Interviewer: What surface does the binder cover?

Designer: A patch of helices and loops on the ATP synthase epsilon chain from Clostridiaceae. The helices are rich in arginine and lysine, while the loops carry several acidic residues.

Interviewer: The binder is an antibody Fv, numbered sequentially along each chain.

The target sequence is: MKEIILNIITPEKKFFSGTITKLITEDKEGSLGILPGHMSMVKSLLPHICTFKTKEEKEMKAFISSGILKVDKGSIDILCDSAEWPEDIDVNRAKKAQERAEERIKTMPEGTDIKRAELALKRALIRTKIRNI

The starting design is: VH: DVQLQESGPSLVKPSQTLSLTCSVTGDLRYIQEGSWIRKFPGNRLEYMGYVDIDGEPIYNPSLKSRISITRDTSKNQYYLDLNSVTTEDTATYYCANANPRYWGQGTLVTVSA VL: DIVLTQSPATLSVTPGNSVSLSCRASQSVTFHLHWYQQKSHESPRLLIKAAKILMSGIPSRFSGSGSGTDFTLSINSVETEDFGMYFCQQDEKSPETFGGGTKLEIK

Predicted complex (target, then binder):
Amino acid sequence: MKEIILNIITPEKKFFSGTITKLITEDKEGSLGILPGHMSMVKSLLPHICTFKTKEEKEMKAFISSGILKVDKGSIDILCDSAEWPEDIDVNRAKKAQERAEERIKTMPEGTDIKRAELALKRALIRTKIRNI
Amino acid sequence: DVQLQESGPSLVKPSQTLSLTCSVTGDLRYIQEGSWIRKFPGNRLEYMGYVDIDGEPIYNPSLKSRISITRDTSKNQYYLDLNSVTTEDTATYYCANANPRYWGQGTLVTVSA
Amino acid sequence: DIVLTQSPATLSVTPGNSVSLSCRASQSVTFHLHWYQQKSHESPRLLIKAAKILMSGIPSRFSGSGSGTDFTLSINSVETEDFGMYFCQQDEKSPETFGGGTKLEIK
């Protein structure tokens, strides 16, 4: 069984590139575990906490926004709108984003896109959660 | 080790739209959320708004119907559009990160007939 | 909007003396109060974040204190390069707001 290579890419940078033994990610249907030898697939990702273990047995966590997961022949590519390490998350701004999203959902001002507001809320809650673990 | 540079017109007529560009170079890890801040004559600062890491704009309510802040991540640029300007919009305009810590040099925009 | 009131508006000081600048918030901003310096023809420079955290590269004669609604920037033994404008800024609640500033000038 060969090693599997993970690339996490945002529009601004290659957020992570390295060899891993396990990835846990999440789509609309729930958690997905990916090990070396996994069948090829493409999935749409929702905002989630992504965990993976390097070949050195280091466990790593990152916030991953909406994006696309591609698994093909020993490679995992995640193309996402944003990614953050837990230590880089600004909790105060995440709380403010949560408050803005909650207000939009509650009051529904003219022009509110409820699905966008709900995704913004999900991102803010996950950002706050990952910093506490 | 990041640089921000404002560009755009220095003179705009009343009722027109003020459009500015912020170009970001250097270490982009320091600039993940772009903001616009202006300084009026008399040294008053106003935080106009920002685009967060997810691309969502957050605006000062005082400007809400007139302001648009957008970004182009492929060009590492942020944009400010301020509609229906008046002479009261005369100010030095800065781009910065959202905190803000890293600032452009500022550009004076005069709104005059 | 959270209003930040800075006092005094102008503070004249002889180099070598110490000063304190006040910033009062209209409602609690917890520790999310930041201090900036702006000299003539320069962009603002962040001095203190989160009420009391001195930024890298800022001289140790600067310090910050306070929480909630009352905050102070202190400068021990003012030097000639310290003259200019000082602003407080809060980012606890949107919109982010700045104080009206204190001008520190030579006596």
């Amino acid at each position: 069984m060969k090693e599997i290579i993970l690339n996490i890419i945002t529009p601004e940078k290659k957020f992570f590139s390295g060899t891993i033994t396990k990835l846990i990610t999440e789509d609309k249907e729930g958690s997905l575990g990916i090990l070396p030898g996994h069948m090829s697939m493409v999935k749409s990702l929702l905002p989630h906490i992504c965990t993976f273990k390097t070949k050195e047995e280091k466990e790593m966590k990152a916030f991953i926004s909406s994006g696309i997961l591609k698994v093909d022949k020993g490679s995992i590519d995640i193309l996402c709108d944003s990614a953050e390490w837990p230590e880089d998350i600004d909790v105060n701004r995440a709380k403010k984003a949560q408050e803005r999203a909650e207000e939009r959902i509650k009051t529904m001002p003219e022009g509110t896109d409820i699905k966008r507001a709900e995704l913004a809320l999900k991102r803010a809650l996950i950002r706050t959660k990952i910093r506490n673990i | 080790d990041v640089q921000l540079q404002e560009s755009g017109p220095s003179l705009v007529k009343p009722s027109q739209t003020l459009s500015l560009t912020c170009s970001v170079t250097g270490d982009l890890r320091y600039i993940q959320e772009g903001s616009w801040i202006r300084k009026f004559p008399g040294n008053r600062l106003e935080y106009m708004g920002y685009v967060d890491i997810d691309g969502e704009p957050i605006y000062n309510p005082s400007l809400k119907s007139r302001i648009s802040i957008t970004r182009d991540t492929s060009k590492n640029q942020y944009y400010l559009d301020l509609n229906s300007v008046t002479t009261e919009d005369t100010a030095t305009y800065y781009c910065a990160n959202a905190n803000p810590r890293y600032w452009g040099q500022g550009t004076l925009v005069t709104v005059s007939a | 909007d959270i209003v930040l009131t800075q006092s005094p508006a102008t503070l004249s000081v002889t180099p070598g003396n110490s000063v304190s600048l006040s910033c009062r918030a209209s409602q609690s901003v917890t520790f999310h109060l930041h201090w900036y310096q702006q000299k003539s023809h320069e962009s603002p420079r962040l001095l203190i974040k989160a009420a009391k955290i001195l930024m890298s590269g800022i001289p140790s004669r600067f310090s910050g204190s306070g929480s909630g609604t009352d905050f102070t920037l202190s400068i021990n033994s003012v030097e000639t390069e310290d003259f200019g404008m000082y602003f407080c800024q809060q980012d606890e609640k949107s919109p982010e707001t700045f104080g009206g500033g204190t001008k520190l000038e030579i006596k």

What kind of evidence is there?

Designer: All structures and binding effects here come from computation, not measurement. Antibody residues carry VH or VL, and unlabelled residues are the target's.

Interviewer: Take VH isoleucine 58 to valine with VH alanine 98 to asparagine. The old residues rest against Arg100 and Arg93, respectively.

Designer: This mutant is more likely to bind, by the model, and becomes the parent sequence. VH Val58 still meets Arg100, and VH Asn98 hydrogen-bonds to Asp90. Arg100 gains bonds to VH Tyr50 and VH Asp52, though two polar contacts elsewhere disappear. The new bonds may explain the gain, but neither edit can take sole credit.

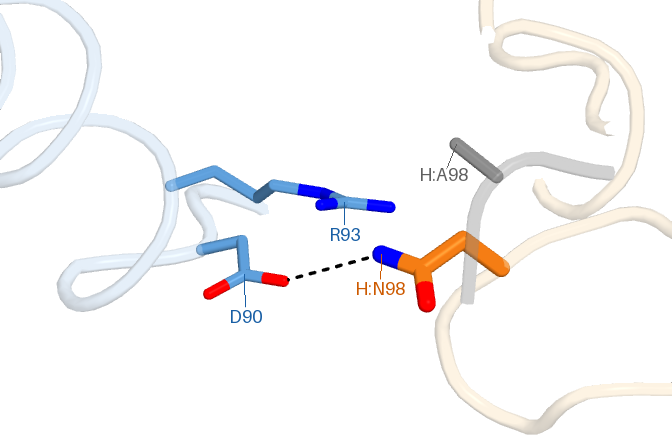
VH alanine 98 to asparagine near target Asp90 and Arg93, with the old side chain gray, the new one orange and target residues blue. Here and below, any dashes link polar atoms that lie close in one sampled model; the description keeps to bonds found in a majority of the models.

Interviewer: What about VH tyrosine 50 to phenylalanine with VL aspartate 91 to arginine? The tyrosine hydrogen-bonds to Arg93 and Arg100, and the aspartate has a backbone hydrogen bond with Lys96.

Designer: The pair is expected to reduce affinity sharply. No reliable pose emerges, so I can only suggest that losing a hydroxyl, or adding positive charge beside a basic helix, is costly.

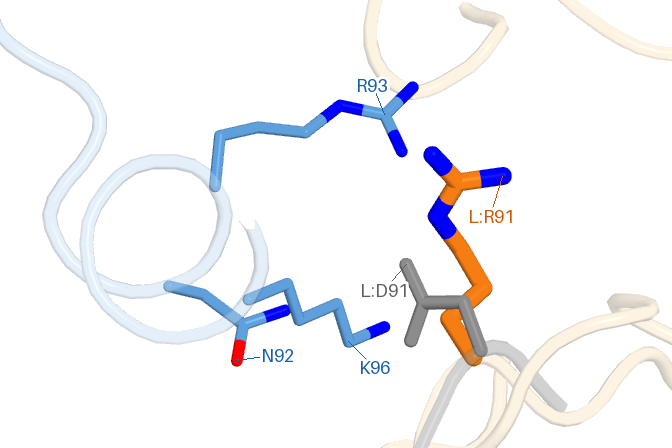
VL aspartate 91 to arginine, overlaid on the parent's pose near target Asn92, Arg93 and Lys96.

Interviewer: And VH aspartate 54 to glutamate with VH asparagine 99 to serine? The aspartate binds Ser82, Arg123 and Arg127, while the asparagine grazes Asp90.

Designer: By the model, binding is far less likely. The antibody's placement is too uncertain for contacts to explain why.

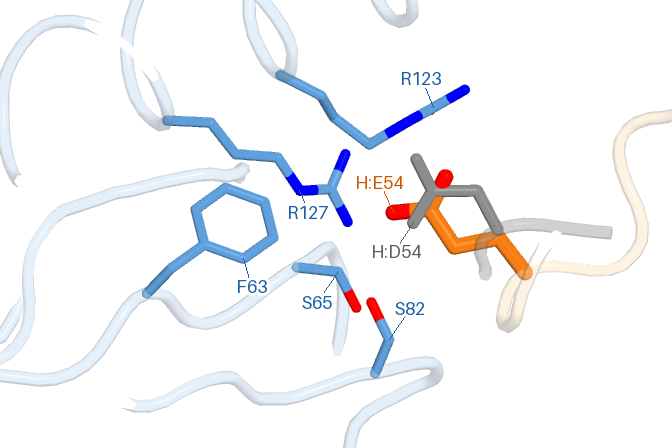
VH aspartate 54 to glutamate, overlaid on the parent's pose near target Ser82, Arg123 and Arg127.

Interviewer: VL serine 94 to aspartate changes a CDR-L3 residue with no lasting target contact. What happens?

Designer: It is expected to enhance affinity and joins the parent sequence. The aspartate forms salt bridges with Lys96 and Arg100. These lie about one helical turn apart, which probably lets one carboxylate serve both.

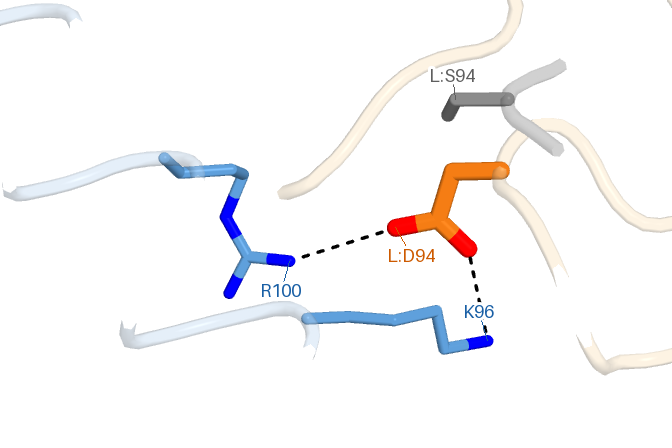
VL serine 94 to aspartate beside target Lys96 and Arg100.

Interviewer: How about VL glutamate 92 to tryptophan? The glutamate only brushes Asn92 and Lys96.

Designer: Predicted affinity is about the same, so the parent sequence stays. Tryptophan lies against Asn92 with a backbone hydrogen bond, but VH Tyr50 loses its bond to Arg100, perhaps cancelling the benefit.

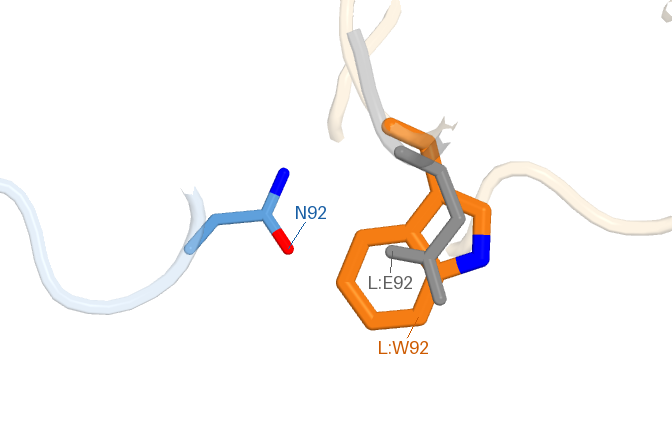
VL glutamate 92 to tryptophan beside target Asn92.

Interviewer: And VH glycine 34 to serine, where the CDR-H1 glycine has no steady hold on the target?

Designer: The model finds binding about equally likely, and the edit is left out. Serine makes no steady contact either. The bond from VH Tyr50 to Arg100 again disappears, so losing it need not cost much.

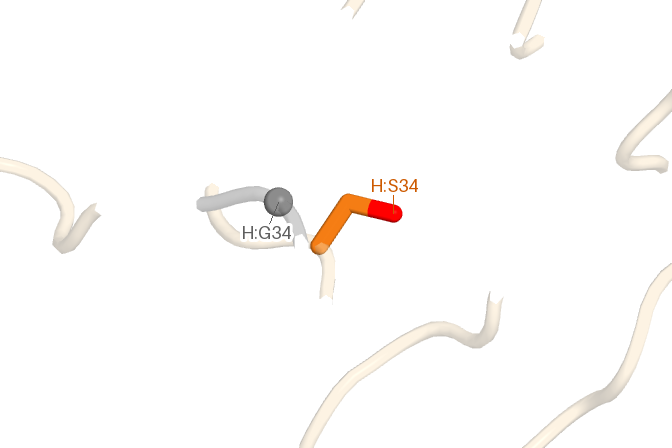
VH glycine 34 to serine, with no target residue close enough to draw.

Interviewer: In the same loop, VH glutamine 32 to lysine replaces a hydrogen-bond partner of Glu12.

Designer: Enhanced affinity is expected, and the parent sequence takes the edit. Lysine forms a salt bridge with Glu12, touches Ser82 and hydrogen-bonds to the Asp81 backbone. Positive charge seems to suit these acidic loops, even though VH Glu56 loses a salt bridge to Arg123.

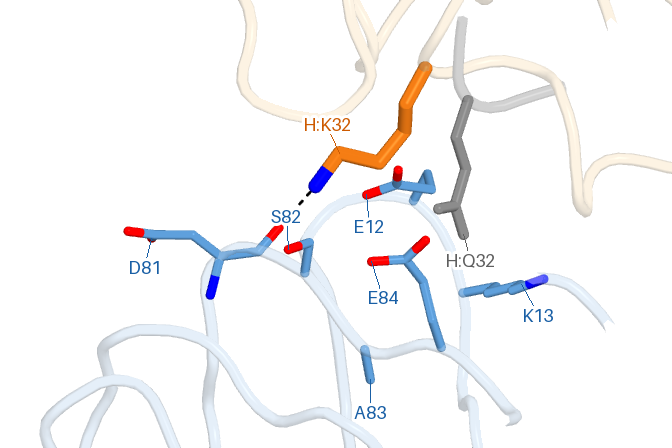
VH glutamine 32 to lysine near target Glu12, Asp81 and Ser82.

Interviewer: What of VH isoleucine 31 to arginine with VL histidine 32 to glutamine? The isoleucine has no stable contact, and the histidine leans on Asn92.

Designer: The mutant is more likely to bind, by the model, so both edits carry forward. VH Arg31 settles against Glu12, and VL Gln32 keeps the Asn92 contact. More positive charge near Glu12 may help, although no salt bridge appears and the edits aren't separated.

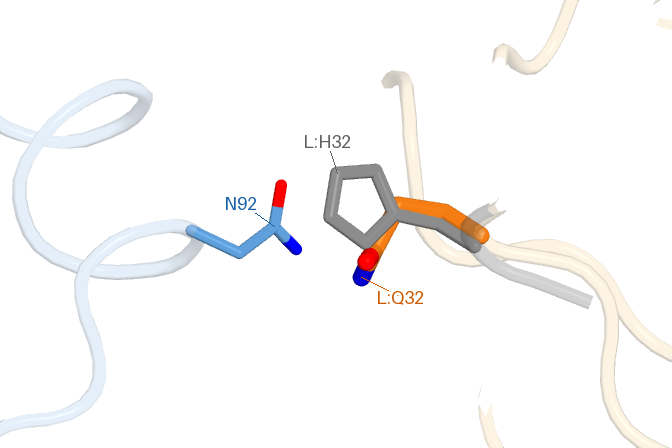
VL histidine 32 to glutamine beside target Asn92.

Interviewer: Consider VH tyrosine 50 to valine. This CDR-H2 tyrosine lies against Arg93 and hydrogen-bonds to Arg100.

Designer: A large reduction in affinity is expected. Valine holds neither arginine, and VH Asn98 loses its bond to Asp90. A short, branched side chain probably cannot fill the ring's place against Arg93.

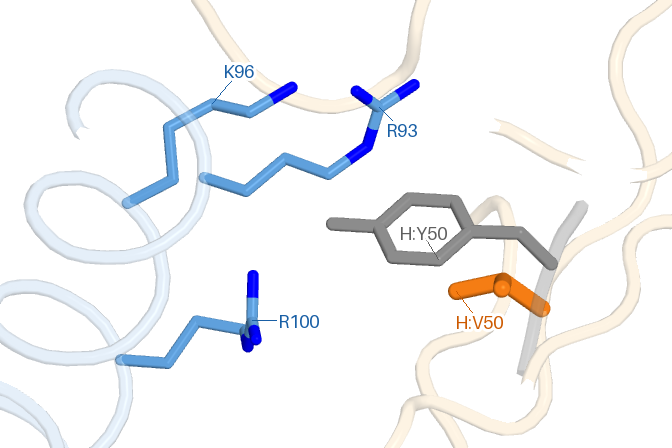
VH tyrosine 50 to valine near target Arg93, Lys96 and Arg100.

Interviewer: And VH valine 51 to alanine with VH asparagine 98 to phenylalanine? The valine skims Arg93, while the asparagine hydrogen-bonds to Asp90 and Arg93.

Designer: Together they make binding much less likely, by the model. Phenylalanine still touches Arg93 but cannot make the amide's hydrogen bonds, a plausible cause. Alanine has no steady contact and may contribute too.

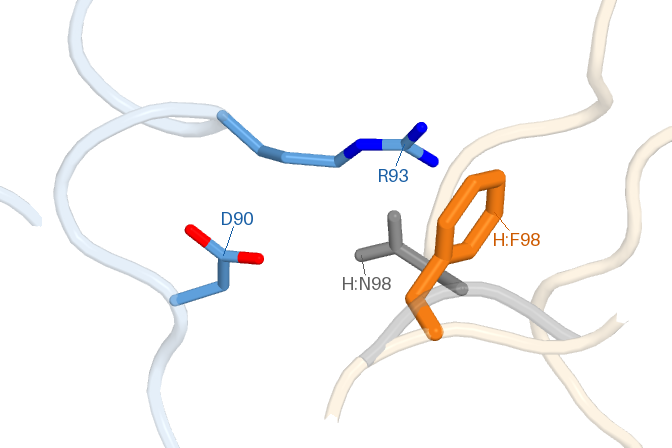
VH asparagine 98 to phenylalanine beside target Asp90 and Arg93.

Interviewer: What about VH arginine 31 to methionine with VH isoleucine 53 to lysine? The arginine rests on Glu12, and the isoleucine grazes Glu84 and Arg127.

Designer: Expected affinity falls steeply. Lysine gains a salt bridge with Glu84, but methionine lets go of Glu12. That loss, or positive charge near Arg127, may outweigh the new bridge.

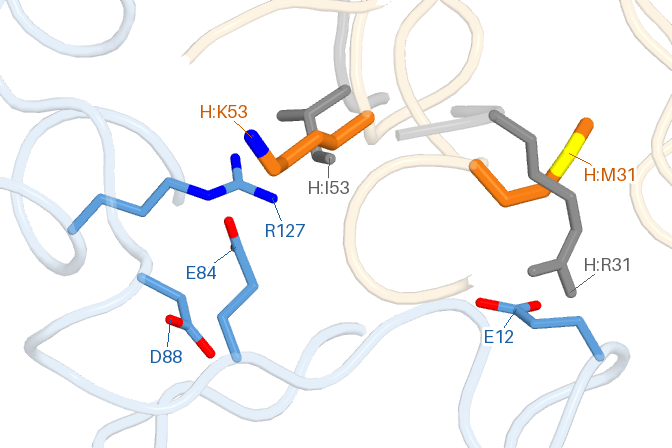
VH isoleucine 53 to lysine and VH arginine 31 to methionine near target Glu12, Glu84 and Arg127.

Interviewer: Take VH tyrosine 50 to arginine with VH aspartate 54 to glutamate. The tyrosine contacts Arg93 and Arg100, and the aspartate bridges Arg123 and Arg127, close to Glu84.

Designer: This one is far less likely to bind, by the model. Glutamate keeps both bridges, but the new arginine sits near Arg93 and Lys96, and VH Asn98 loses hold of Arg93. Repulsion is a reasonable suspect, though glutamate isn't cleared.

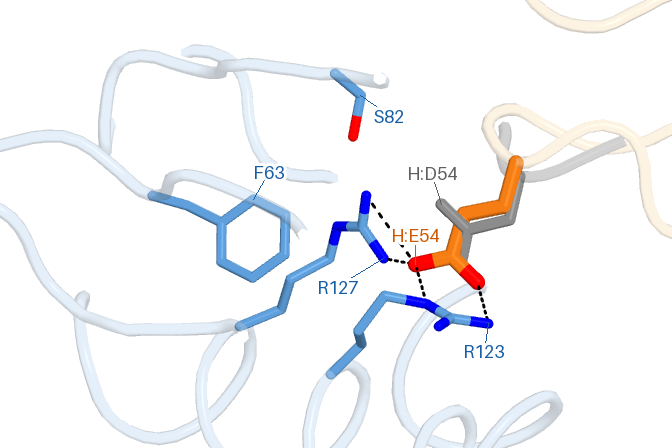
VH aspartate 54 to glutamate near target Ser82, Arg123 and Arg127.

Interviewer: Suppose VH aspartate 54 to glutamate comes with VH valine 58 to leucine, changing the partner of Arg123 and Arg127 and a residue touching Arg100?

Designer: That is expected to reduce affinity greatly. Those contacts survive, but VH Arg31 loses Glu12, VH Asp52 loses Arg100 and VH Asn98 loses Asp90. Either longer side chain might shift the fit.

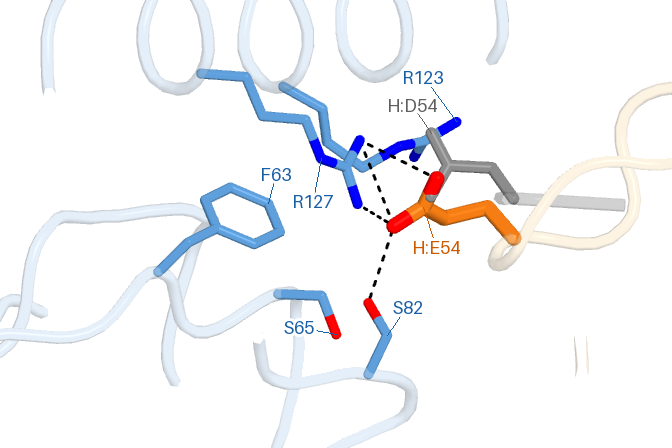
VH aspartate 54 to glutamate among target Ser65, Ser82, Arg123 and Arg127.

Interviewer: How does VH arginine 29 to threonine fare? The arginine forms a salt bridge with Asp88.

Designer: Expected affinity hardly moves, and the parent sequence is kept. Threonine touches Lys13 instead, and VL Asp94 loses its bridge to Arg100. The Asp88 pairing appears dispensable.

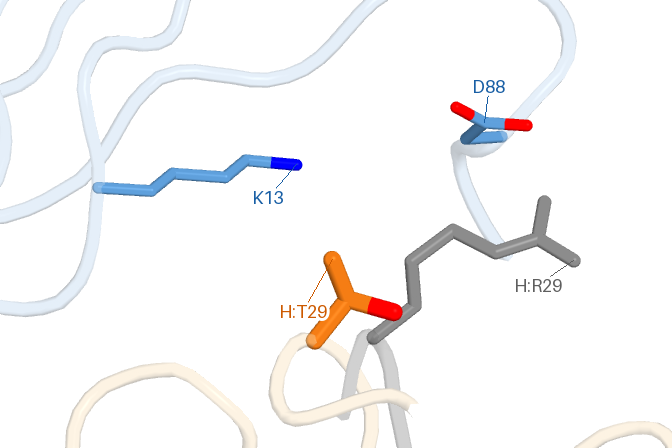
VH arginine 29 to threonine near target Lys13 and Asp88.

Interviewer: And VH valine 51 to tyrosine with VL lysine 93 to asparagine? The valine brushes Arg93, and the lysine pairs with Glu99.

Designer: The model makes binding far less likely. Tyrosine finds no steady contact, asparagine merely grazes Lys96, and the salt bridges to Glu99 and from VL Asp94 to Arg100 vanish. Lost charge pairing or the ring's bulk could be responsible.

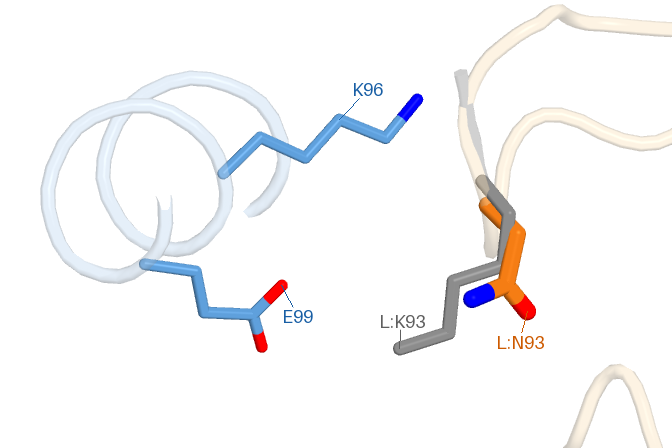
VL lysine 93 to asparagine near target Lys96 and Glu99.

Interviewer: What about VH aspartate 54 to glutamine, at the residue bridging Arg123 and Arg127?

Designer: On its own, it is expected to reduce affinity severely. Glutamine hydrogen-bonds to Ser82 and touches Arg123, but both salt bridges go, as do two bonds to Arg100 elsewhere. Charge probably matters here, and the glutamate mutants hint that length does too.

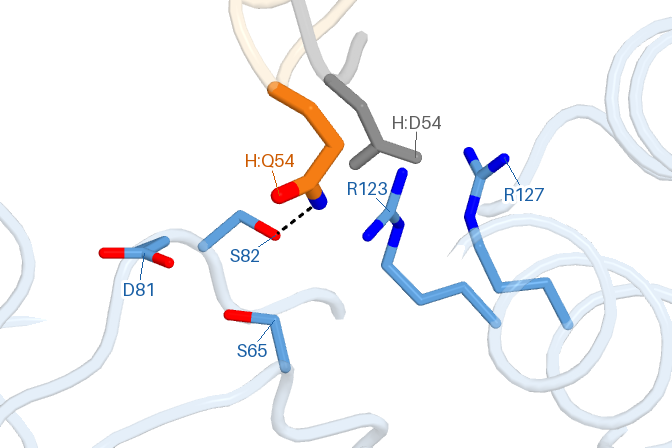
VH aspartate 54 to glutamine near target Ser82, Arg123 and Arg127.

Interviewer: Which design is best overall?

Designer: The current parent sequence, carrying VH Arg31, Lys32, Val58 and Asn98, plus VL Gln32 and Asp94. By the model, it is far more likely to bind than the starting design, and its interface is predicted with confidence.

Its sequence is: VH: DVQLQESGPSLVKPSQTLSLTCSVTGDLRYRKEGSWIRKFPGNRLEYMGYVDIDGEPVYNPSLKSRISITRDTSKNQYYLDLNSVTTEDTATYYCANNNPRYWGQGTLVTVSA VL: DIVLTQSPATLSVTPGNSVSLSCRASQSVTFQLHWYQQKSHESPRLLIKAAKILMSGIPSRFSGSGSGTDFTLSINSVETEDFGMYFCQQDEKDPETFGGGTKLEIK

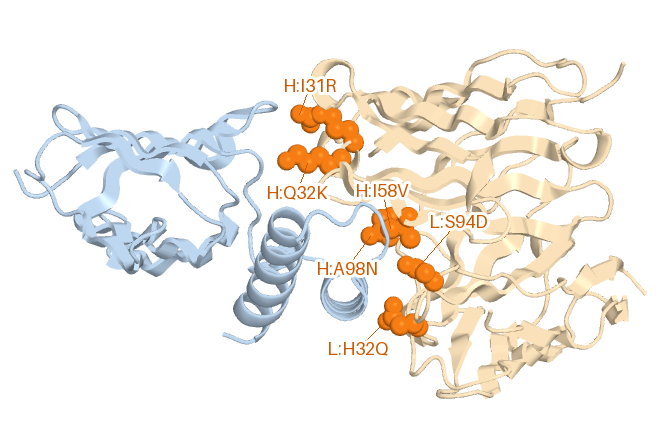
The whole final complex, with the target pale blue, the binder pale orange and side chains that differ from the start as orange spheres.

Interviewer: What does this target want from a binder?

Designer: The predictions favor charges matched to each patch. The basic helices take acidic side chains: VH Asp54 at Arg123 and Arg127, and VL Asp94 at Lys96 and Arg100, supported by VH Glu33, Asp52 and Glu56. Target Glu12 favors positive residues, VH Lys32 and probably VH Arg31. Around Arg93, the preference is for the ring of VH Tyr50 and a hydrogen-bonding amide, VH Asn98, which also reaches Asp90.

They disfavor shrinking VH Tyr50 or neutralizing VH Asp54. Less certainly, because those edits come in pairs, they argue against lengthening VH Asp54, replacing VH Val51 or VL Lys93, and adding positive charge beside Arg93 and Lys96.